Student: The target is a DUF1844 domain-containing protein from a Gammaproteobacteria bacterium: MSDEFQLSQQLFEDVKDAIQKHDSRARDDIIAAQYMAALIGLALAQQHMAPPKKRELLDQLGGFAGHVLNEVEQQQMPPPPAQDAFGVWRPGDA

The starting design is an 86-residue minibinder: ENILARGRRGISRAAYRRFKREMRRAYRRLLRLIARARSGEEIERIADRITAEMRRIFRRYGGSARLYYLQLKLRVKIIAEVEAAA

Predicted complex (target, then binder):
Amino acid sequence: MSDEFQLSQQLFEDVKDAIQKHDSRARDDIIAAQYMAALIGLALAQQHMAPPKKRELLDQLGGFAGHVLNEVEQQQMPPPPAQDAFGVWRPGDA
Amino acid sequence: ENILARGRRGISRAAYRRFKREMRRAYRRLLRLIARARSGEEIERIADRITAEMRRIFRRYGGSARLYYLQLKLRVKIIAEVEAAA
Repeated sequence: MSDEFQLSQQLFEDVKDAIQKHDSRARDDIIAAQYMAALIGLALAQQHMAPPKKRELLDQLGGFAGHVLNEVEQQQMPPPPAQDAFGVWRPGDA
Repeated sequence: ENILARGRRGISRAAYRRFKREMRRAYRRLLRLIARARSGEEIERIADRITAEMRRIFRRYGGSARLYYLQLKLRVKIIAEVEAAA
């Protein structure tokens, strides 16, 4: 395998299952996400580093989540209609 | 299977290895520079410069979440090294 980041649907389901054992409302993905966000804060709070560095890492973890969100959404989107994609921004006769 | 490896923004295994090599080379440069630094202020400037270099490398290889993960791991290591050297 490798030292690269591994994100699978099974991992997501396993984490949700673990959270649901503590709060069955986490069957709802948004509630589960709230728990995941709180756990990030807890994990950072436990680190031995200066508070401004913890804030920086919290921001970077938010950026990481944003990149994951964008990439997964692109995978789920149907292919754009070719003509519509070009008609809005295309120069008048390119 | 890794959701983030499915065919978009994907880079070849060889390109990913080059990305890792460049990032680790920048990290080794950080270690050399902070070993010779004379003050905590100089150490912070070095860390800022190397972090900016790593951001440029990250972007040059496509800036995907997969690459972000390694960049973030190395940033955590940089923070630890700066604290140890201060």

How does it sit?

Tutor: Every structure here is computed, and each change's effect is inferred from those predictions rather than measured. The binder's N2, I3 and L4 run alongside the target's N-terminal loop, hydrogen bonding to its backbone. The binder's third helix lies against a helical, partly hydrophobic target surface from K53 to E71. This design is our first template, the best so far on which each mutant is built.

Student: What happens with E44Y and I79L? Binder E44 forms a salt bridge with target K53, and I79 rests against target M49, K53 and L57.

Tutor: Predicted binding is weaker. The mutant cannot be placed reliably, so its contacts offer no explanation.

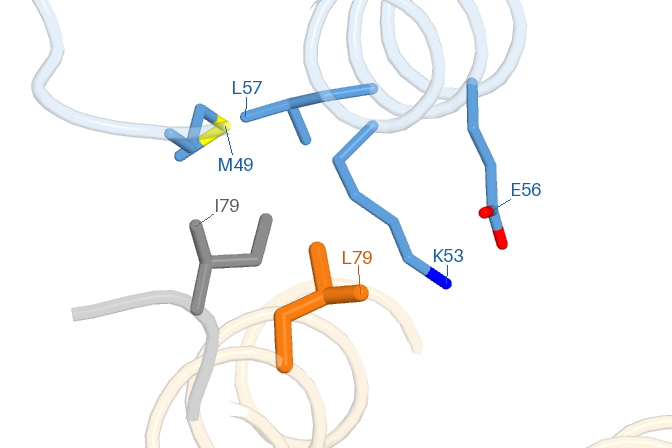
I79L near target M49, K53, E56 and L57, with the old side chain gray, the new one orange and target residues blue. In every panel, a dashed line is a polar contact in that particular model; some don't hold up in repeat predictions, and the text doesn't count them.

Student: And R6K, where the loop arginine only grazes target Q75?

Tutor: Predicted binding is essentially unchanged. Lysine keeps both the charge and the marginal contact.

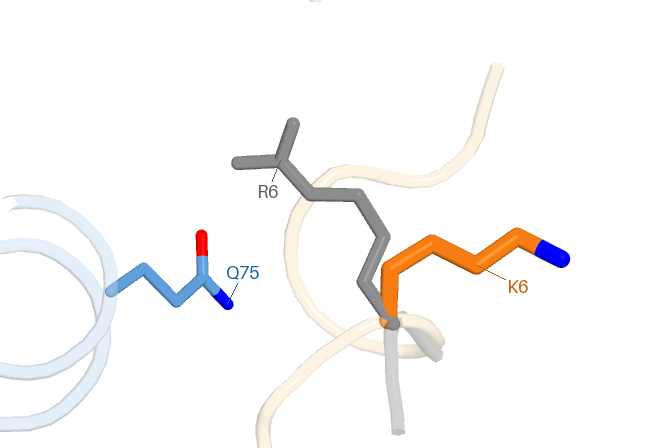
R6K beside target Q75.

Student: R66Q replaces a third-helix arginine that forms a salt bridge with target E4.

Tutor: Predicted affinity increases, and this becomes the template. Glutamine lies against target F5 and hydrogen bonds to its backbone, which may secure that loop better than the charge pair. Binder F58 also gains contact with target H67.

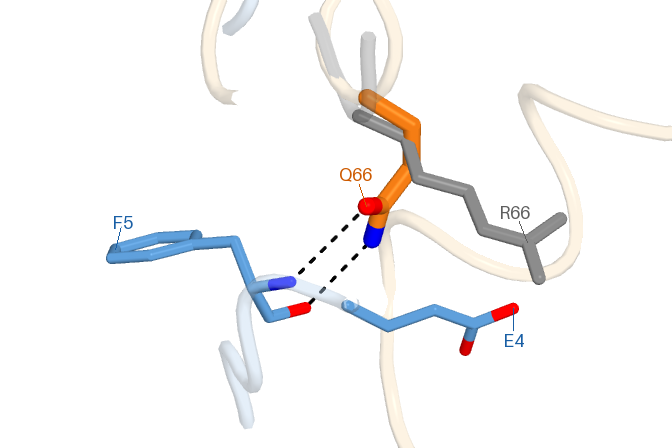
R66Q with target E4 and F5.

Student: What about Q66E with L72I? Q66 holds target F5, while L72 touches target Q60 and L61.

Tutor: Predicted binding is far weaker. Glutamate cannot donate the backbone hydrogen bond and sits near the like charge of target E4. I72 keeps the old contacts and adds target F64. I suspect the glutamate, but the substitutions are not separated.

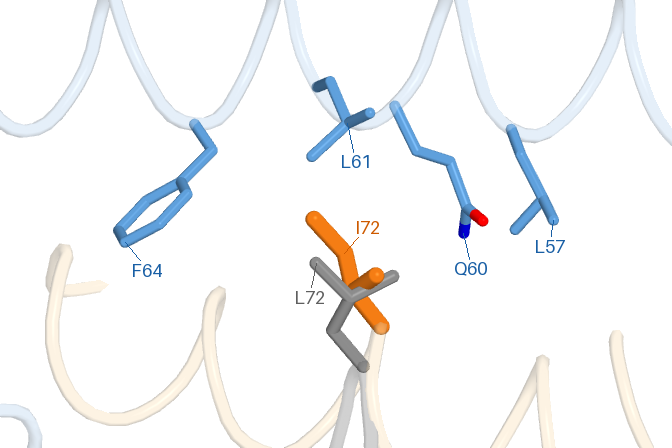
L72I among target L57, Q60, L61 and F64.

Student: Suppose Q66S replaces that F5 partner, together with V76I, where valine meets target L57.

Tutor: The pair is predicted to be damaging. I76 still meets L57, but serine makes no lasting contact, plausibly because it is too short.

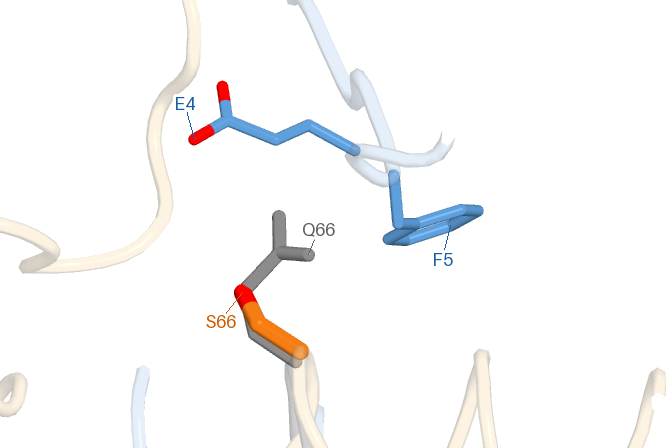
Q66S near target E4 and F5.

Student: G7H changes a loop glycine with no consistent target contact.

Tutor: It is predicted to be tolerated. Histidine stays clear too. Binder R8 and R9 gain contacts with target Q75 and E71, without net benefit, so the template stays.

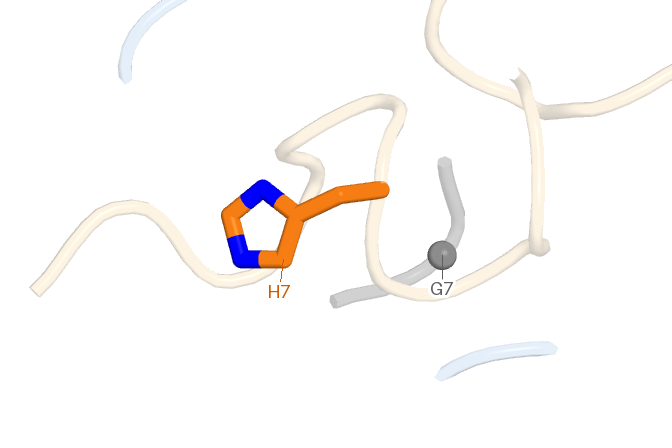
G7H, with the old binder overlaid on the new pose and no target residue close enough to draw.

Student: How about N2V with R75S? N2 hydrogen bonds to the backbone of target F5 and L7 and touches Q6. R75 pairs with target E56 and touches Q60, close to the like-charged K53.

Tutor: Predicted affinity decreases. Valine keeps only the Q6 contact, and serine only a hydrogen bond to Q60. Either loss could matter.

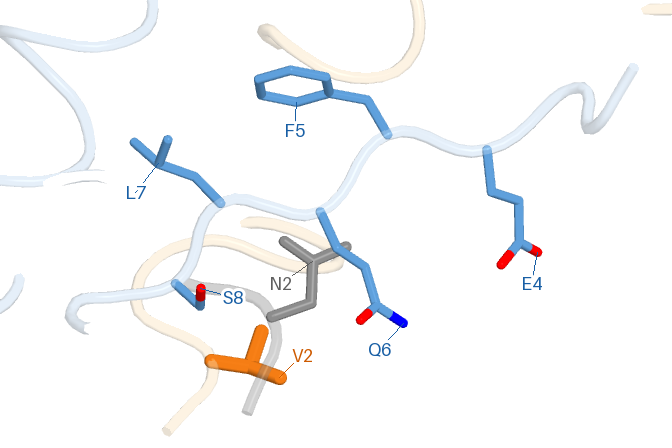
N2V along target E4, F5, Q6, L7 and S8.

Student: L4I alters a leucine nestled against target L7 and V68.

Tutor: Predicted binding stays about level. Isoleucine makes only light contact with target F5, L7, V68 and E71, so a snug fit here seems dispensable.

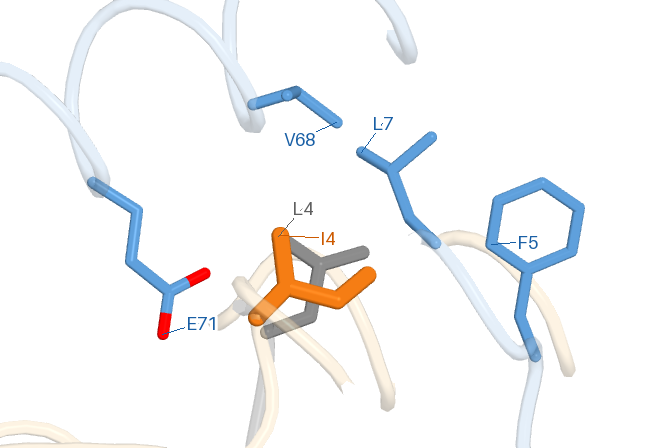
L4I with target F5, L7, V68 and E71.

Student: And E83D? In this template, the glutamate merely skims target A50 and K53.

Tutor: Predicted affinity hardly moves. Aspartate brushes target H48 and M49 instead, consistent with a peripheral position.

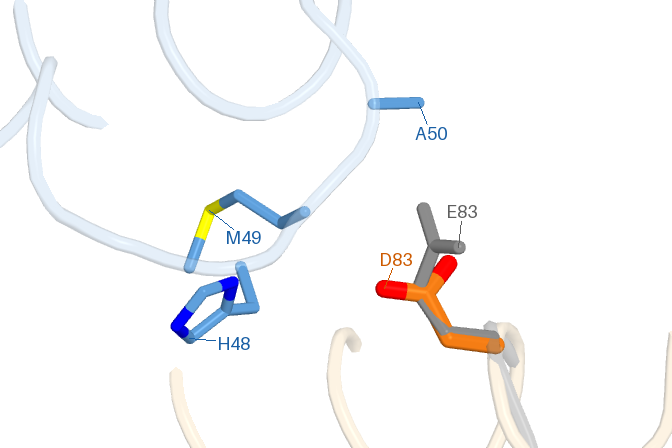
E83D near target H48, M49 and A50, with the old binder overlaid on the new pose.

Student: What does N2I do alone, replacing the asparagine bonded to the backbone of target F5 and L7?

Tutor: It reduces predicted binding. Isoleucine only grazes target Q6, L7 and S8. Its side chain cannot hydrogen bond, and a new backbone bond between binder E1 and target Q9 apparently fails to compensate.

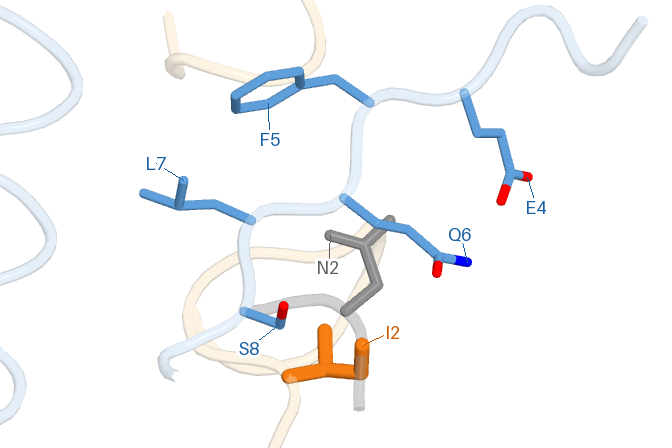
N2I along target E4, F5, Q6, L7 and S8.

Student: Consider S64N with R75W. S64 lightly touches target E71, and R75 has its salt bridge to target E56, near K53.

Tutor: Predicted binding is stronger, making this the template. N64 only brushes target H67 and E71, while W75 lies against target E56 and L57. The broad ring may cover this patch without repelling K53, though neither substitution is tested alone.

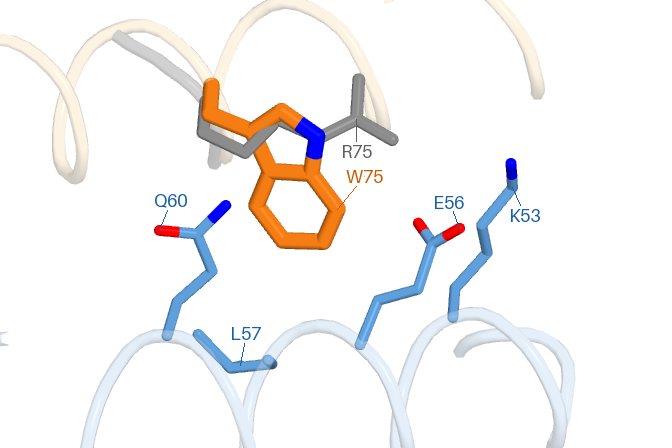
R75W with target K53, E56, L57 and Q60.

Student: R24K changes a first-helix arginine that now has no stable target contact.

Tutor: Predicted binding is much the same, and lysine finds no partner either.

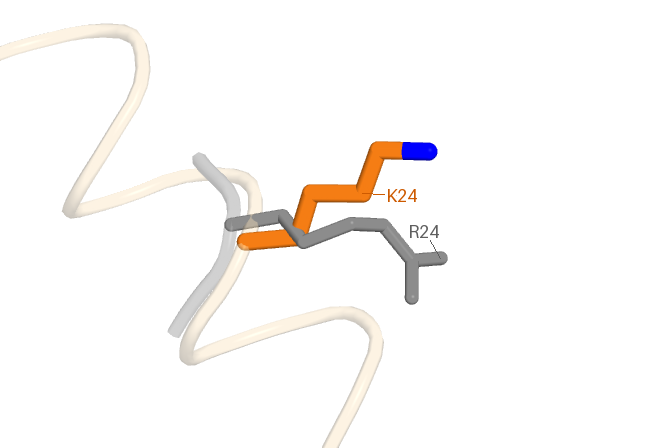
R24K, with no target residue close enough to draw.

Student: And L67A, at a third-helix leucine that also stays off the target?

Tutor: That is predicted to be tolerated. Alanine makes no contact. Elsewhere, binder R24 replaces K20 opposite target D3, and E44 loses its bridge to target K53, suggesting those particular pairs are expendable.

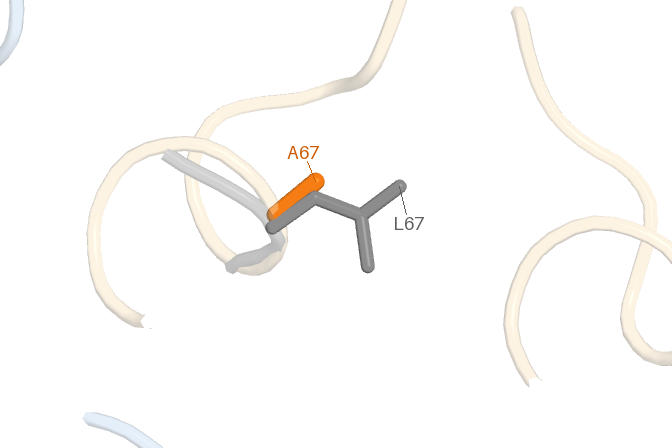
L67A, with no target residue near enough to show.

Student: A65V enlarges an alanine that touches target H67 and V68 and bonds to E71 through its backbone.

Tutor: There is no clear change in predicted affinity. Valine touches all three plus target F64, but the hydrogen bond and some other contacts disappear, perhaps cancelling the gain.

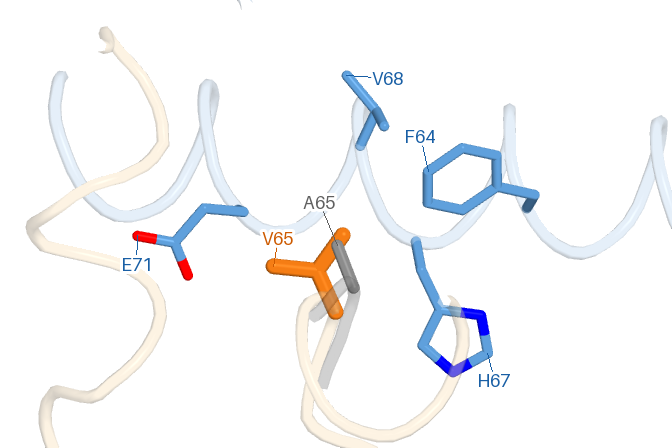
A65V among target F64, H67, V68 and E71.

Student: What of N64Q with L70F? N64 brushes target H67 and E71, and L70 just reaches target D3.

Tutor: Predicted affinity decreases sharply. The binder adopts a different pose, with F70 against target H67 and Q64 out of contact. The added bulk may disfavor the original arrangement, but either substitution could be responsible.

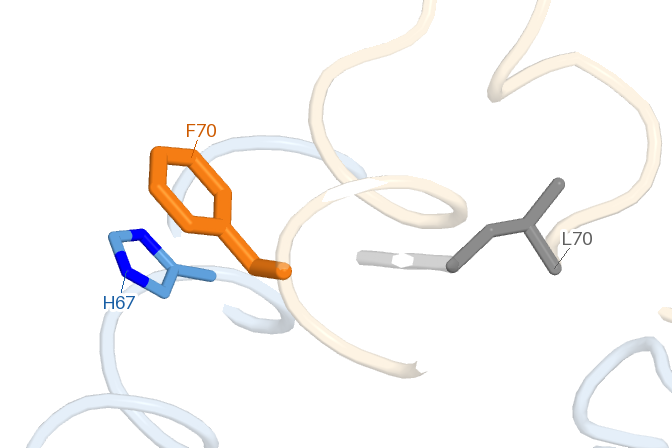
L70F and target H67, with the old binder overlaid on the new pose.

Student: Take Y69F with W75Q. Y69 rests against target F5 and F64, and W75 against target E56 and L57.

Tutor: Predicted binding is greatly reduced. F69 retains both aromatic partners and adds target E4, whereas the new glutamine touches only target Q60. Losing tryptophan's coverage is a plausible cause, although the missing tyrosine hydroxyl could also matter.

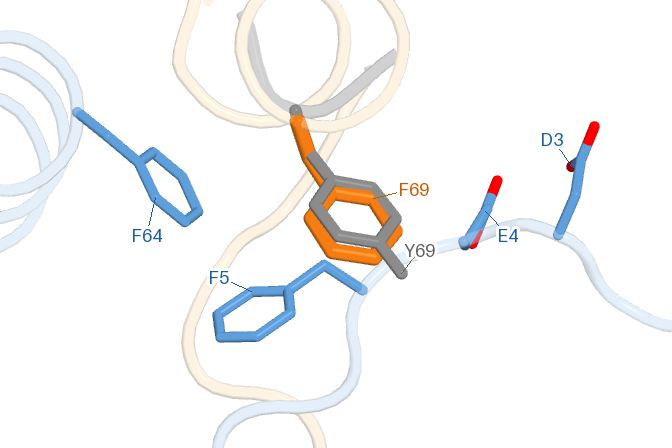
Y69F with target D3, E4, F5 and F64.

Student: Q66R restores arginine where glutamine touches target E4 and F5 and bonds to the F5 backbone.

Tutor: Predicted binding weakens. The E4 salt bridge returns and the F5 contacts vanish. This mirrors R66Q, supporting the value of holding F5.

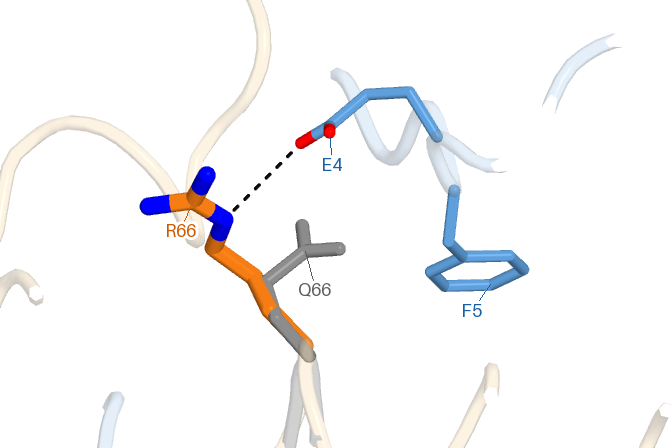
Q66R beside target E4 and F5.

Student: N2H puts a polar ring in place of the asparagine bonded to target F5 and L7.

Tutor: This is predicted to be damaging. Histidine touches target Q6 but makes neither backbone bond. Polarity alone seems insufficient; the amide's geometry probably matters.

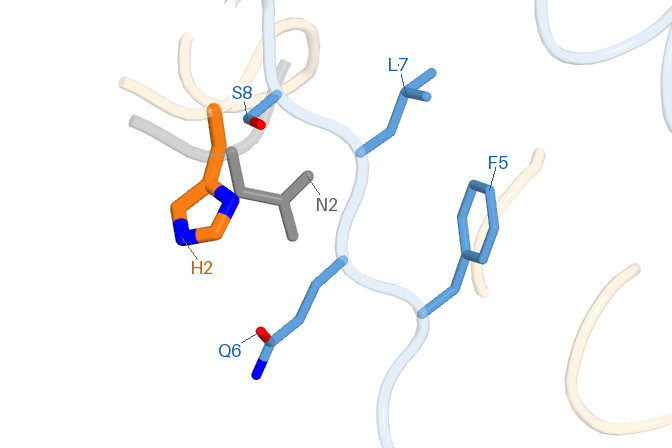
N2H along target F5, Q6, L7 and S8.

Student: And R9L? This loop arginine touches target Q74 and Q75 and hydrogen bonds to the Q74 backbone.

Tutor: Predicted binding is improved, so it becomes the template. Leucine settles against target E71, while binder R6 and R8 gain hydrogen bonds to target E4 and Q75. The shorter, nonpolar side chain may help the whole loop seat itself.

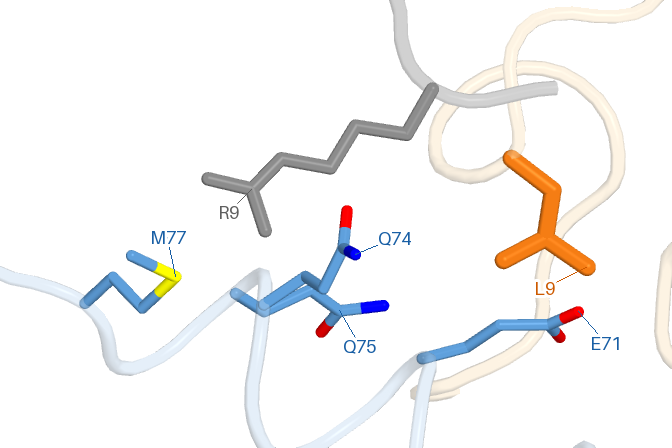
R9L with target E71, Q74, Q75 and M77.

Student: Which design comes out best overall?

Tutor: That one, carrying R9L, S64N, R66Q and R75W. Its interface is confidently modelled, and its predicted binding is far stronger than at the start.

Its sequence is: ENILARGRLGISRAAYRRFKREMRRAYRRLLRLIARARSGEEIERIADRITAEMRRIFRRYGGNAQLYYLQLKLWVKIIAEVEAAA

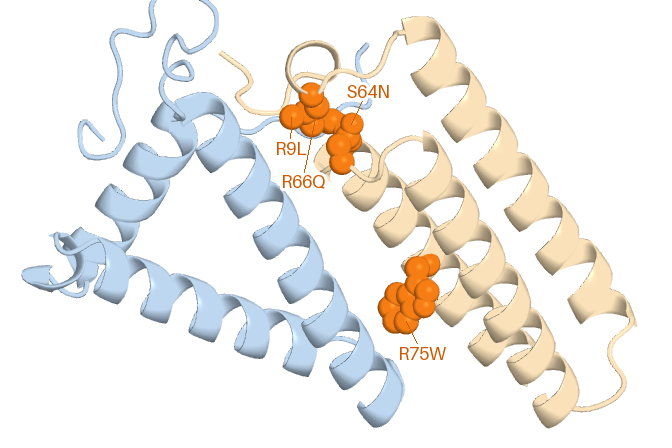
The final complex, with the target pale blue, the binder pale orange and side chains that differ from the start as orange spheres.

Student: So what does this target want from a binder?

Tutor: The predictions favor neutral amides that hydrogen bond to the backbone of its N-terminal loop: asparagine at binder position 2 and glutamine at 66. They also favor leucine at 9, against target E71, and probably tryptophan at 75, over target E56, L57 and Q60, though that evidence comes from paired substitutions.

Binder I3 lines the target loop, while Y68, Y69 and L72 cover the patch around target Q60, L61 and F64. Keeping these hydrophobic and aromatic side chains is sensible, but none is tested alone. Positions 4, 6, 7, 24, 65, 67 and 83 tolerate the substitutions tried.

The predictions argue against isoleucine or histidine at 2 and arginine at 66, despite its salt bridge. With less certainty, avoid glutamate or serine at 66, serine or glutamine at 75, and the pairs E44Y with I79L and N64Q with L70F, which unsettle the modelled pose.